# Nanobody substitutions against an anti-sigma factor antagonist

The target is an anti-sigma factor antagonist from Pseudonocardiaceae.

Target sequence: MDRPGVIRPANDRPRASRLSVDTREVDGAVVVEVTGEVDLDTAPRLREAIAVALAETAGGRCVLDLTTVGHLDSAGLTALVDATREAAAQQARLRIVVDANRPVIRPIEITGLNQVLHLYESVDEALDESATS

Starting nanobody, numbered sequentially along the chain: QVQLVESGGGLVQAGGSLRLSCAASGFTSGFFRMGWYRQAPGKQRELVAAIFSSGNLWYADFVKGRFTISRGNAKNTVYLQMNSLSVEDTAVYYCATKPPASDFARGPDWWGQGTQVTVSS

A model of the two together, with the target as the first chain:
Amino acid sequence: MDRPGVIRPANDRPRASRLSVDTREVDGAVVVEVTGEVDLDTAPRLREAIAVALAETAGGRCVLDLTTVGHLDSAGLTALVDATREAAAQQARLRIVVDANRPVIRPIEITGLNQVLHLYESVDEALDESATS
Amino acid sequence: QVQLVESGGGLVQAGGSLRLSCAASGFTSGFFRMGWYRQAPGKQRELVAAIFSSGNLWYADFVKGRFTISRGNAKNTVYLQMNSLSVEDTAVYYCATKPPASDFARGPDWWGQGTQVTVSS
Repeated sequence: MDRPGVIRPANDRPRASRLSVDTREVDGAVVVEVTGEVDLDTAPRLREAIAVALAETAGGRCVLDLTTVGHLDSAGLTALVDATREAAAQQARLRIVVDANRPVIRPIEITGLNQVLHLYESVDEALDESATS
Repeated sequence: QVQLVESGGGLVQAGGSLRLSCAASGFTSGFFRMGWYRQAPGKQRELVAAIFSSGNLWYADFVKGRFTISRGNAKNTVYLQMNSLSVEDTAVYYCATKPPASDFARGPDWWGQGTQVTVSS
């Protein structure tokens, strides 16, 4: 059977995924949009997506948008800390957007990780910072 | 309309090499990124390697230096040179791309139909 070469967008996954990641470029920055649950099973996918985004931007701005994440447990928190450390090792800043998303901001506040993570209220705010800061 | 055409898959013995090709057409300008994904039976699709419009490259940890992604002389052609293949590399390999972010800042990647790579021991 010959392949037609025409791609149909993958708008429905073979198995219902508890985590969805979409990456886009905005004004030379890379924005990683995350939806769903970040836990032990899904954290590796999140870590990979962030690593790919950091490689893509290579010293530019990298924004992680968590405003539509519905659940973040300790494995998810560890993934965020590790990704922040990886970015810092490359002399970059992982800019994490939480807005008023309580399922995300609450675990960060309880653990005191708001002092380690670089949090923003919106993607626009995160994009306004210079990649050199 | 975007079209992706993969080629180069097949049967190879462990330790052997294959070169996959992906030709993309239908873009009016360059691309945001092109990459190779693979999916083995019963497993989730995973990113193998990517090349971005900047020229930057990315490889999954399991590649371990065995694969090389490169851009061909034709603008929207990408290759995956796969060396030192093992049975664990057996999968359907998909070429995928996301166009520049101008009018398509959001939306799914475009995918090819895939090409089978089978590594026999």

All structures and binding outcomes here are predicted rather than measured.

## 1. R33Y

Q: Does the R33Y mutant represent an improvement in predicted binding?

A: No, a regression. The binder's Arg33, in CDR1, only grazes target Thr23, Val52 and Glu56. With tyrosine there, the nanobody cannot be placed reliably on the target. Removing a positive charge near Glu56 may be the cost, but there are no dependable new contacts to confirm it. The starting design remains the parent.

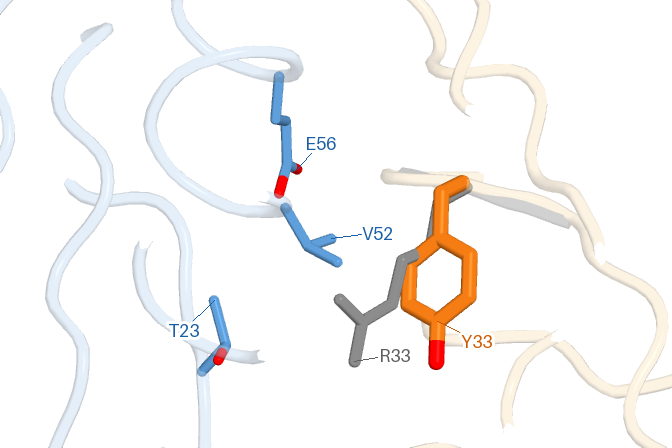
R33Y laid onto the parent's pose, with the old side chain gray, the new one orange, and target Thr23, Val52 and Glu56 blue. Only one of the repeated predictions is pictured each time, with dashes for its possible hydrogen bonds; a bond that most other predictions lack is treated as absent in the text.

## 2. S54D

Q: Is the S54D mutant expected to hold onto the target as well as its parent?

A: No, it is expected to hold on less well. The binder's Ser54, in CDR2, brushes target Glu56, and the aspartate mutant has no trustworthy binding pose. Repulsion between neighboring carboxylates is a plausible cause. Serine stays.

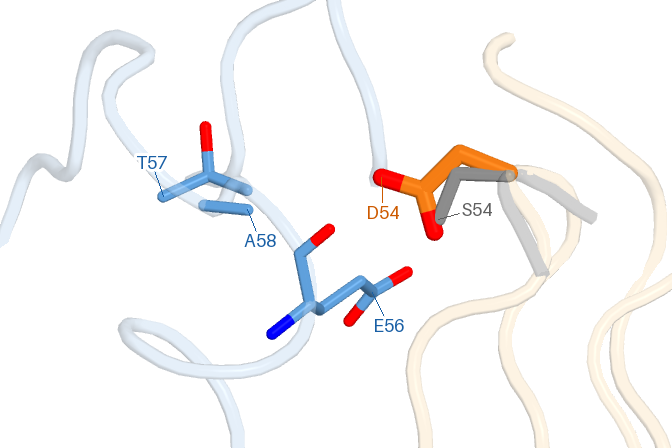
S54D laid onto the parent's pose, with target Glu56, Thr57 and Ala58.

## 3. R106N and P108M

Q: What is the call on R106N with P108M: keep, cut, or indifferent?

A: Keep; predicted binding improves. In the binder's CDR3, Arg106 forms a salt bridge with target Glu33 but also lies near the like charge of target Arg24. Asn106 makes no lasting contact. Pro108 has none either, while Met108 just reaches target Arg8, and the pose changes. Relief of repulsion may outweigh the lost bridge, but neither substitution can be credited alone. The double mutant becomes the parent.

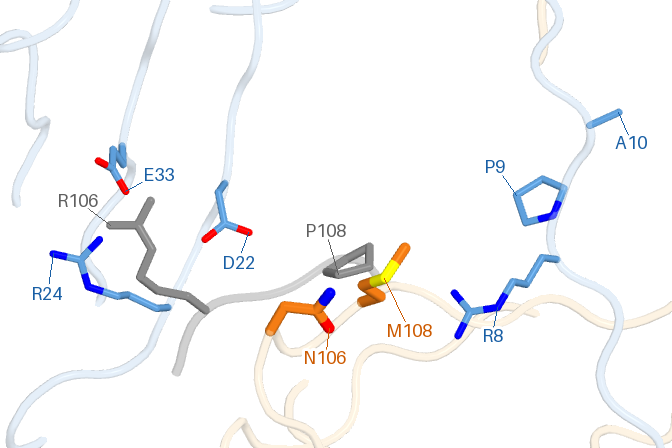
R106N and P108M, with target Arg8, Pro9, Ala10, Asp22, Arg24 and Glu33.

## 4. F32R

Q: Relative to the parent, would F32R be expected to raise or lower binding?

A: Raise it, most likely. The binder's Phe32, in CDR1, rests against target Thr23, Arg24, Glu25 and Glu56, a very polar setting for a hydrophobic ring. Arg32 still lies along Thr23 and Arg24, but adds hydrogen bonds to the backbone and side chain of Thr23 and a salt bridge with Glu56. The nanobody moves, and its Arg33 stops packing against target Thr23. The better polar match probably more than repays that loss. F32R is carried forward.

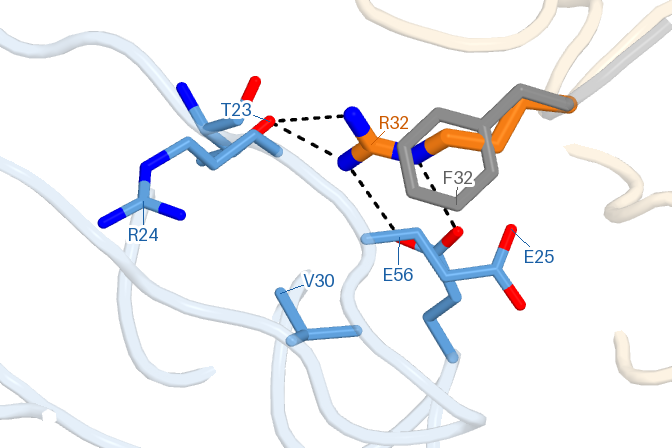
F32R, with target Thr23, Arg24, Glu25, Val30 and Glu56.

## 5. N106R

Q: Does N106R make this nanobody a better predicted binder?

A: No, a worse one. The binder's Asn106 lightly touches target Asp22, whereas the restored arginine finds no stable partner. The salt bridge that binder Arg33 makes with target Glu56 in this parent also disappears. Because Met108 is unchanged, this mutant isolates position 106 and favors asparagine, which stays.

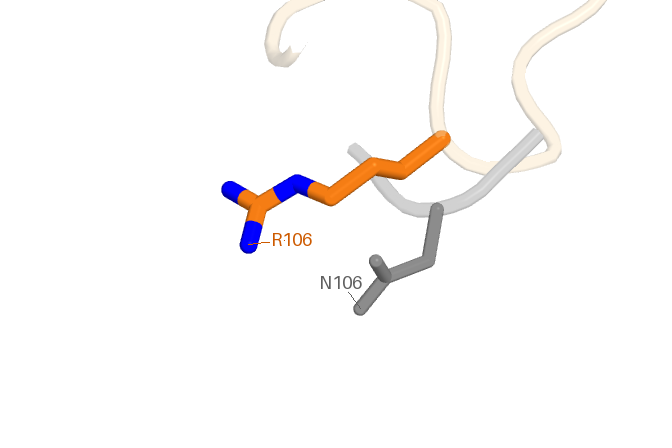
N106R, with no target residue close enough to draw.

## 6. D109N

Q: Does the D109N mutant represent an improvement in modelled binding?

A: No, a step backward. The binder's Asp109, in CDR3, skims target Arg8 and Pro9, while Asn109 skims only Arg8. The amide is similar in size but uncharged, so a weak attraction to Arg8 may be lost, though such faint contacts are thin evidence. The parent is unchanged.

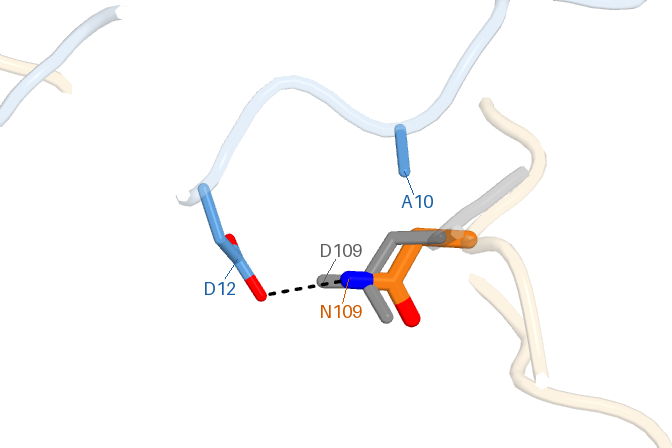
D109N, with target Ala10 and Asp12.

## 7. P100R

Q: Is the P100R mutant predicted to hold onto the target as well as before?

A: Yes, and even better. Neither proline nor arginine at this CDR3 position touches the target consistently, so direct contacts do not explain the gain. The pose changes and binder Arg33 loses its salt bridge with target Glu56, which suggests that this bridge is dispensable and may not explain mutant 5 either. P100R joins the parent.

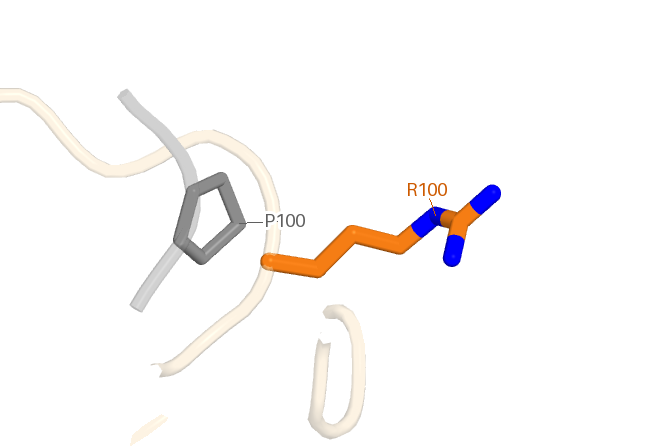
P100R, with no target residue near enough to show.

## 8. D109E

Q: Keep, cut, or indifferent: what is the call on D109E?

A: Keep; computed binding improves. The binder's Asp109 grazes target Pro9, and the longer Glu109 retains the negative charge without any persistent contact. The nanobody settles differently, and its framework Arg45 gains a salt bridge with target Asp12. The benefit therefore seems indirect, arising from how the binder sits. This mutant becomes the parent.

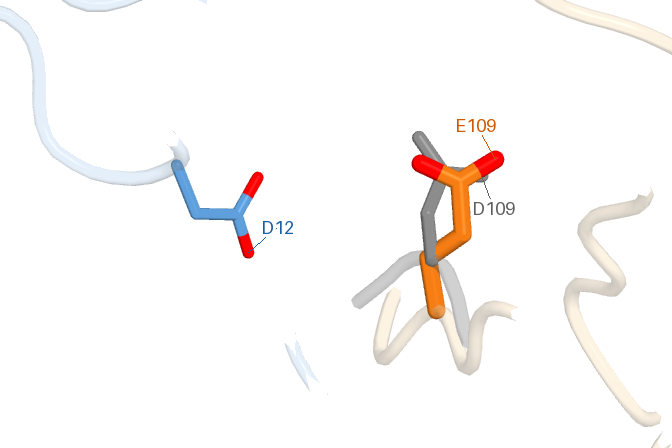
D109E, with target Asp12.

## 9. N106R

Q: With Arg100 and Glu109 now in the parent, would N106R be expected to raise or lower binding?

A: Lower it, most likely. The binder's Asn106 now packs against target Arg24 and hydrogen-bonds to the backbone of target Glu25. Arg106 also lies against Arg24 and bridges to target Glu33, but it gives up the backbone bond and brings positive charges together. The salt bridge apparently does not cover those costs. Asn106 is retained.

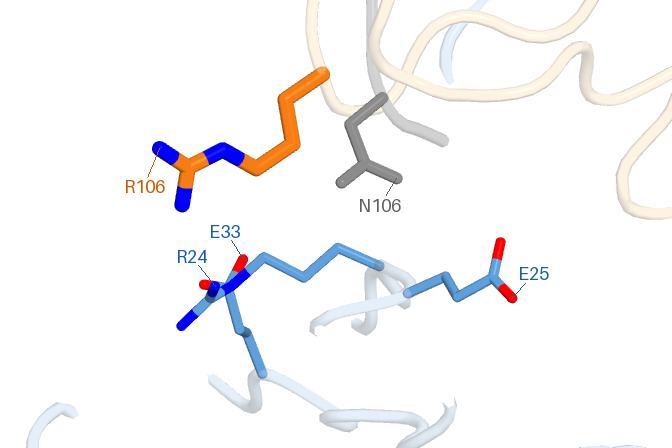
N106R, with target Arg24, Glu25 and Glu33.

## 10. M108Q and E109Q

Q: Do M108Q and E109Q together make a better predicted binder?

A: No, a poorer one. Neither CDR3 position holds a stable target contact before or after. The pose moves, however, breaking the salt bridge from binder Arg45 to target Asp12 and the hydrogen bond from binder Asn56 to the backbone of target Glu56. As with D109N, neutralizing position 109 accompanies a decline, but M108Q could also contribute. Both substitutions are dropped.

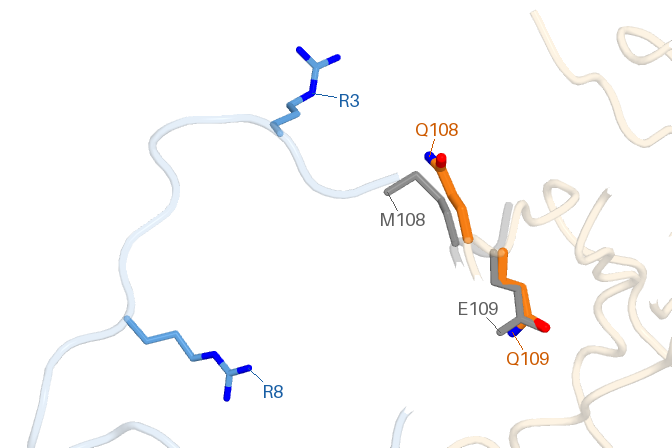
M108Q and E109Q, with target Arg3 and Arg8.

## 11. R32K

Q: Does the R32K mutant improve on the parent's predicted binding?

A: No, it is a large regression. The binder's Arg32 hydrogen-bonds to target Thr23, packs against Thr23, Arg24 and Glu56, and forms a salt bridge with Glu56. Lys32 merely brushes target Glu25 and Glu56. The nanobody shifts, and its Arg45 loses target Asp12. Positive charge alone seems insufficient, probably because lysine lacks the broad, flat guanidinium group that donates hydrogen bonds in several directions. Arg32 stays.

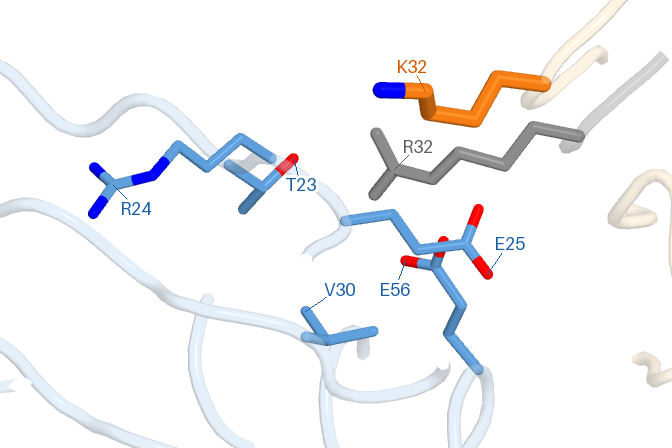
R32K, with target Thr23, Arg24, Glu25, Val30 and Glu56.

## 12. R32H

Q: Is the R32H mutant expected to hold onto the target as well as the parent does?

A: No, its predicted hold is far weaker. The binder's His32 packs against and hydrogen-bonds to target Glu25, abandoning arginine's contacts with Thr23, Arg24 and Glu56. In the altered pose, binder Asn56 gains packing against target Ala58 but loses its bond to the target's Glu56 backbone. Histidine is shorter and mostly neutral, so it probably cannot span the same partners. The parent stands.

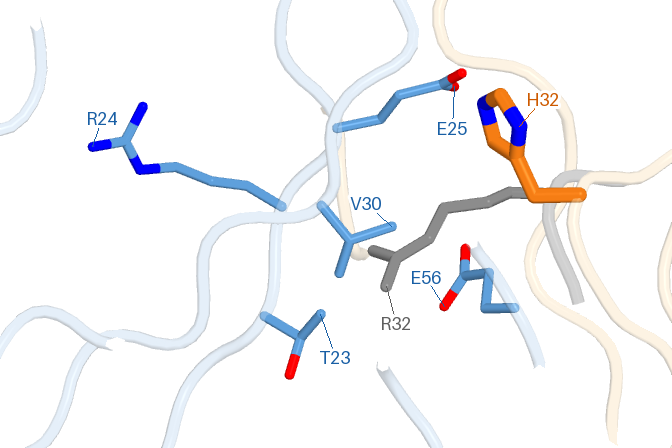
R32H, with target Thr23, Arg24, Glu25, Val30 and Glu56.

## 13. R32Y

Q: What is the call on R32Y: keep, cut, or indifferent?

A: Cut; modelled binding worsens sharply. The binder's Tyr32 rests only on target Glu25, without arginine's hydrogen bonds to Thr23 or its salt bridge with Glu56. The bridge between binder Arg45 and target Asp12 also goes. Like phenylalanine, tyrosine offers a ring where the target appears to favor a long, charged hydrogen-bond donor.

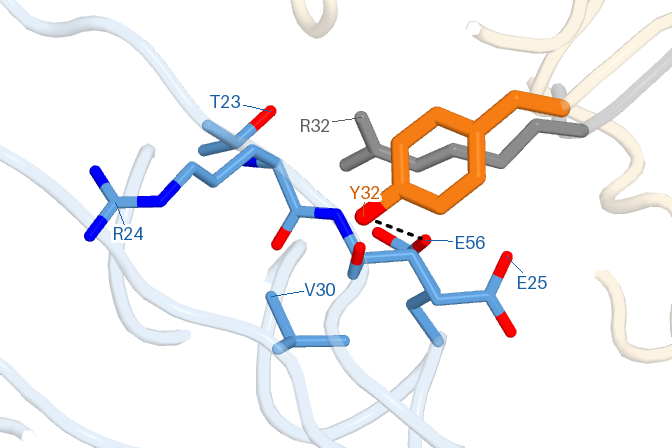
R32Y, with target Thr23, Arg24, Glu25, Val30 and Glu56.

## 14. W110N

Q: Compared with the parent, would W110N be expected to raise or lower binding?

A: Lower it, most likely, and by a lot. The binder's Trp110, in CDR3, makes only glancing contact with target Gly5 and Ile7, and Asn110 keeps no steady contact. As the pose changes, binder Arg45 loses target Asp12, and binder Asn106 loses target Arg24 and Glu25. A new salt bridge from binder Lys98 to target Asp22 does not compensate. The bulky indole may support the loop shape on which other contacts depend. Trp110 is retained.

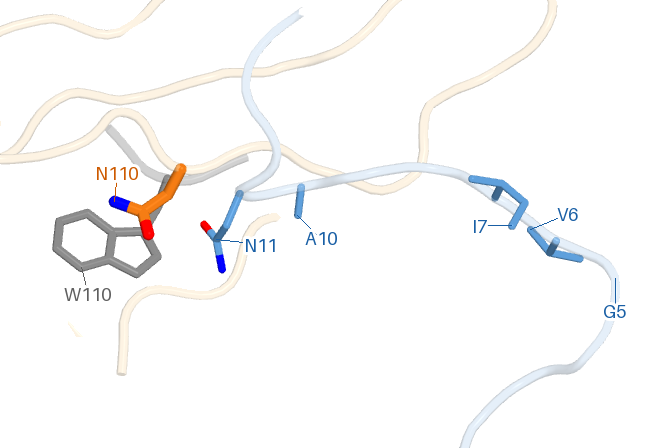
W110N, with target Gly5, Val6, Ile7, Ala10 and Asn11.

## 15. R100Y

Q: Is R100Y predicted to make this nanobody a better binder?

A: No, a worse one. At binder position 100, arginine and tyrosine both just reach target Glu25. The pose shifts, binder Arg32 gains packing against Glu25, and binder Lys98 gains hydrogen bonds to target Thr23. These added contacts do not explain the decline. Arginine's advantage over both proline and tyrosine might reflect a loose attraction to acidic Glu25. Arg100 stays.

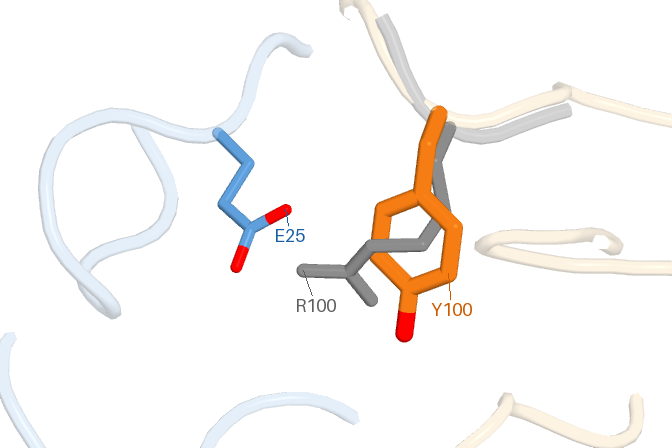
R100Y, with target Glu25.

## What this target wants from a binder

The best design of the series is mutant 8, which carries F32R, P100R, R106N, P108M and D109E. Its predicted binding is far better than that of the starting design, and its modelled interface is moderately confident.

Final sequence: QVQLVESGGGLVQAGGSLRLSCAASGFTSGFRRMGWYRQAPGKQRELVAAIFSSGNLWYADFVKGRFTISRGNAKNTVYLQMNSLSVEDTAVYYCATKPRASDFANGMEWWGQGTQVTVSS

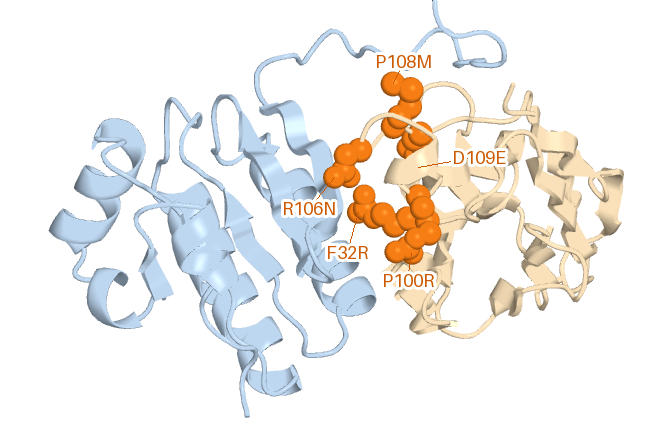
The final complex, with the target pale blue, the binder pale orange, and side chains that differ from the start as orange spheres.

The predictions most clearly favor arginine at binder position 32, where it links the target's strand residues Thr23 and Arg24 to Glu56 on a helix. Lysine, histidine, tyrosine and phenylalanine all fall short. At binder position 106 they favor a small, neutral amide that can lie beside target Arg24 and bond to the Glu25 backbone.

Along the target's helix, binder Leu47, Phe52 and Trp58 provide hydrophobic packing around Val52, with the aromatic rings also covering Ala55. Binder Asn56 bonds to the backbone of target Ala55 and Glu56. On the target's N-terminal loop, Asp12 pairs with binder Arg45, and Pro9 rests against binder Trp111. These binder positions are never substituted here, so their preferences are inferred from contacts alone.

The predictions also favor binder residues that have little direct contact: Arg33, Arg100, Trp110 and an acid at 109, preferably glutamate. They disfavor aspartate at binder position 54 near target Glu56, arginine at binder position 106 near target Arg24, and treating a side chain as expendable simply because it hardly touches the target.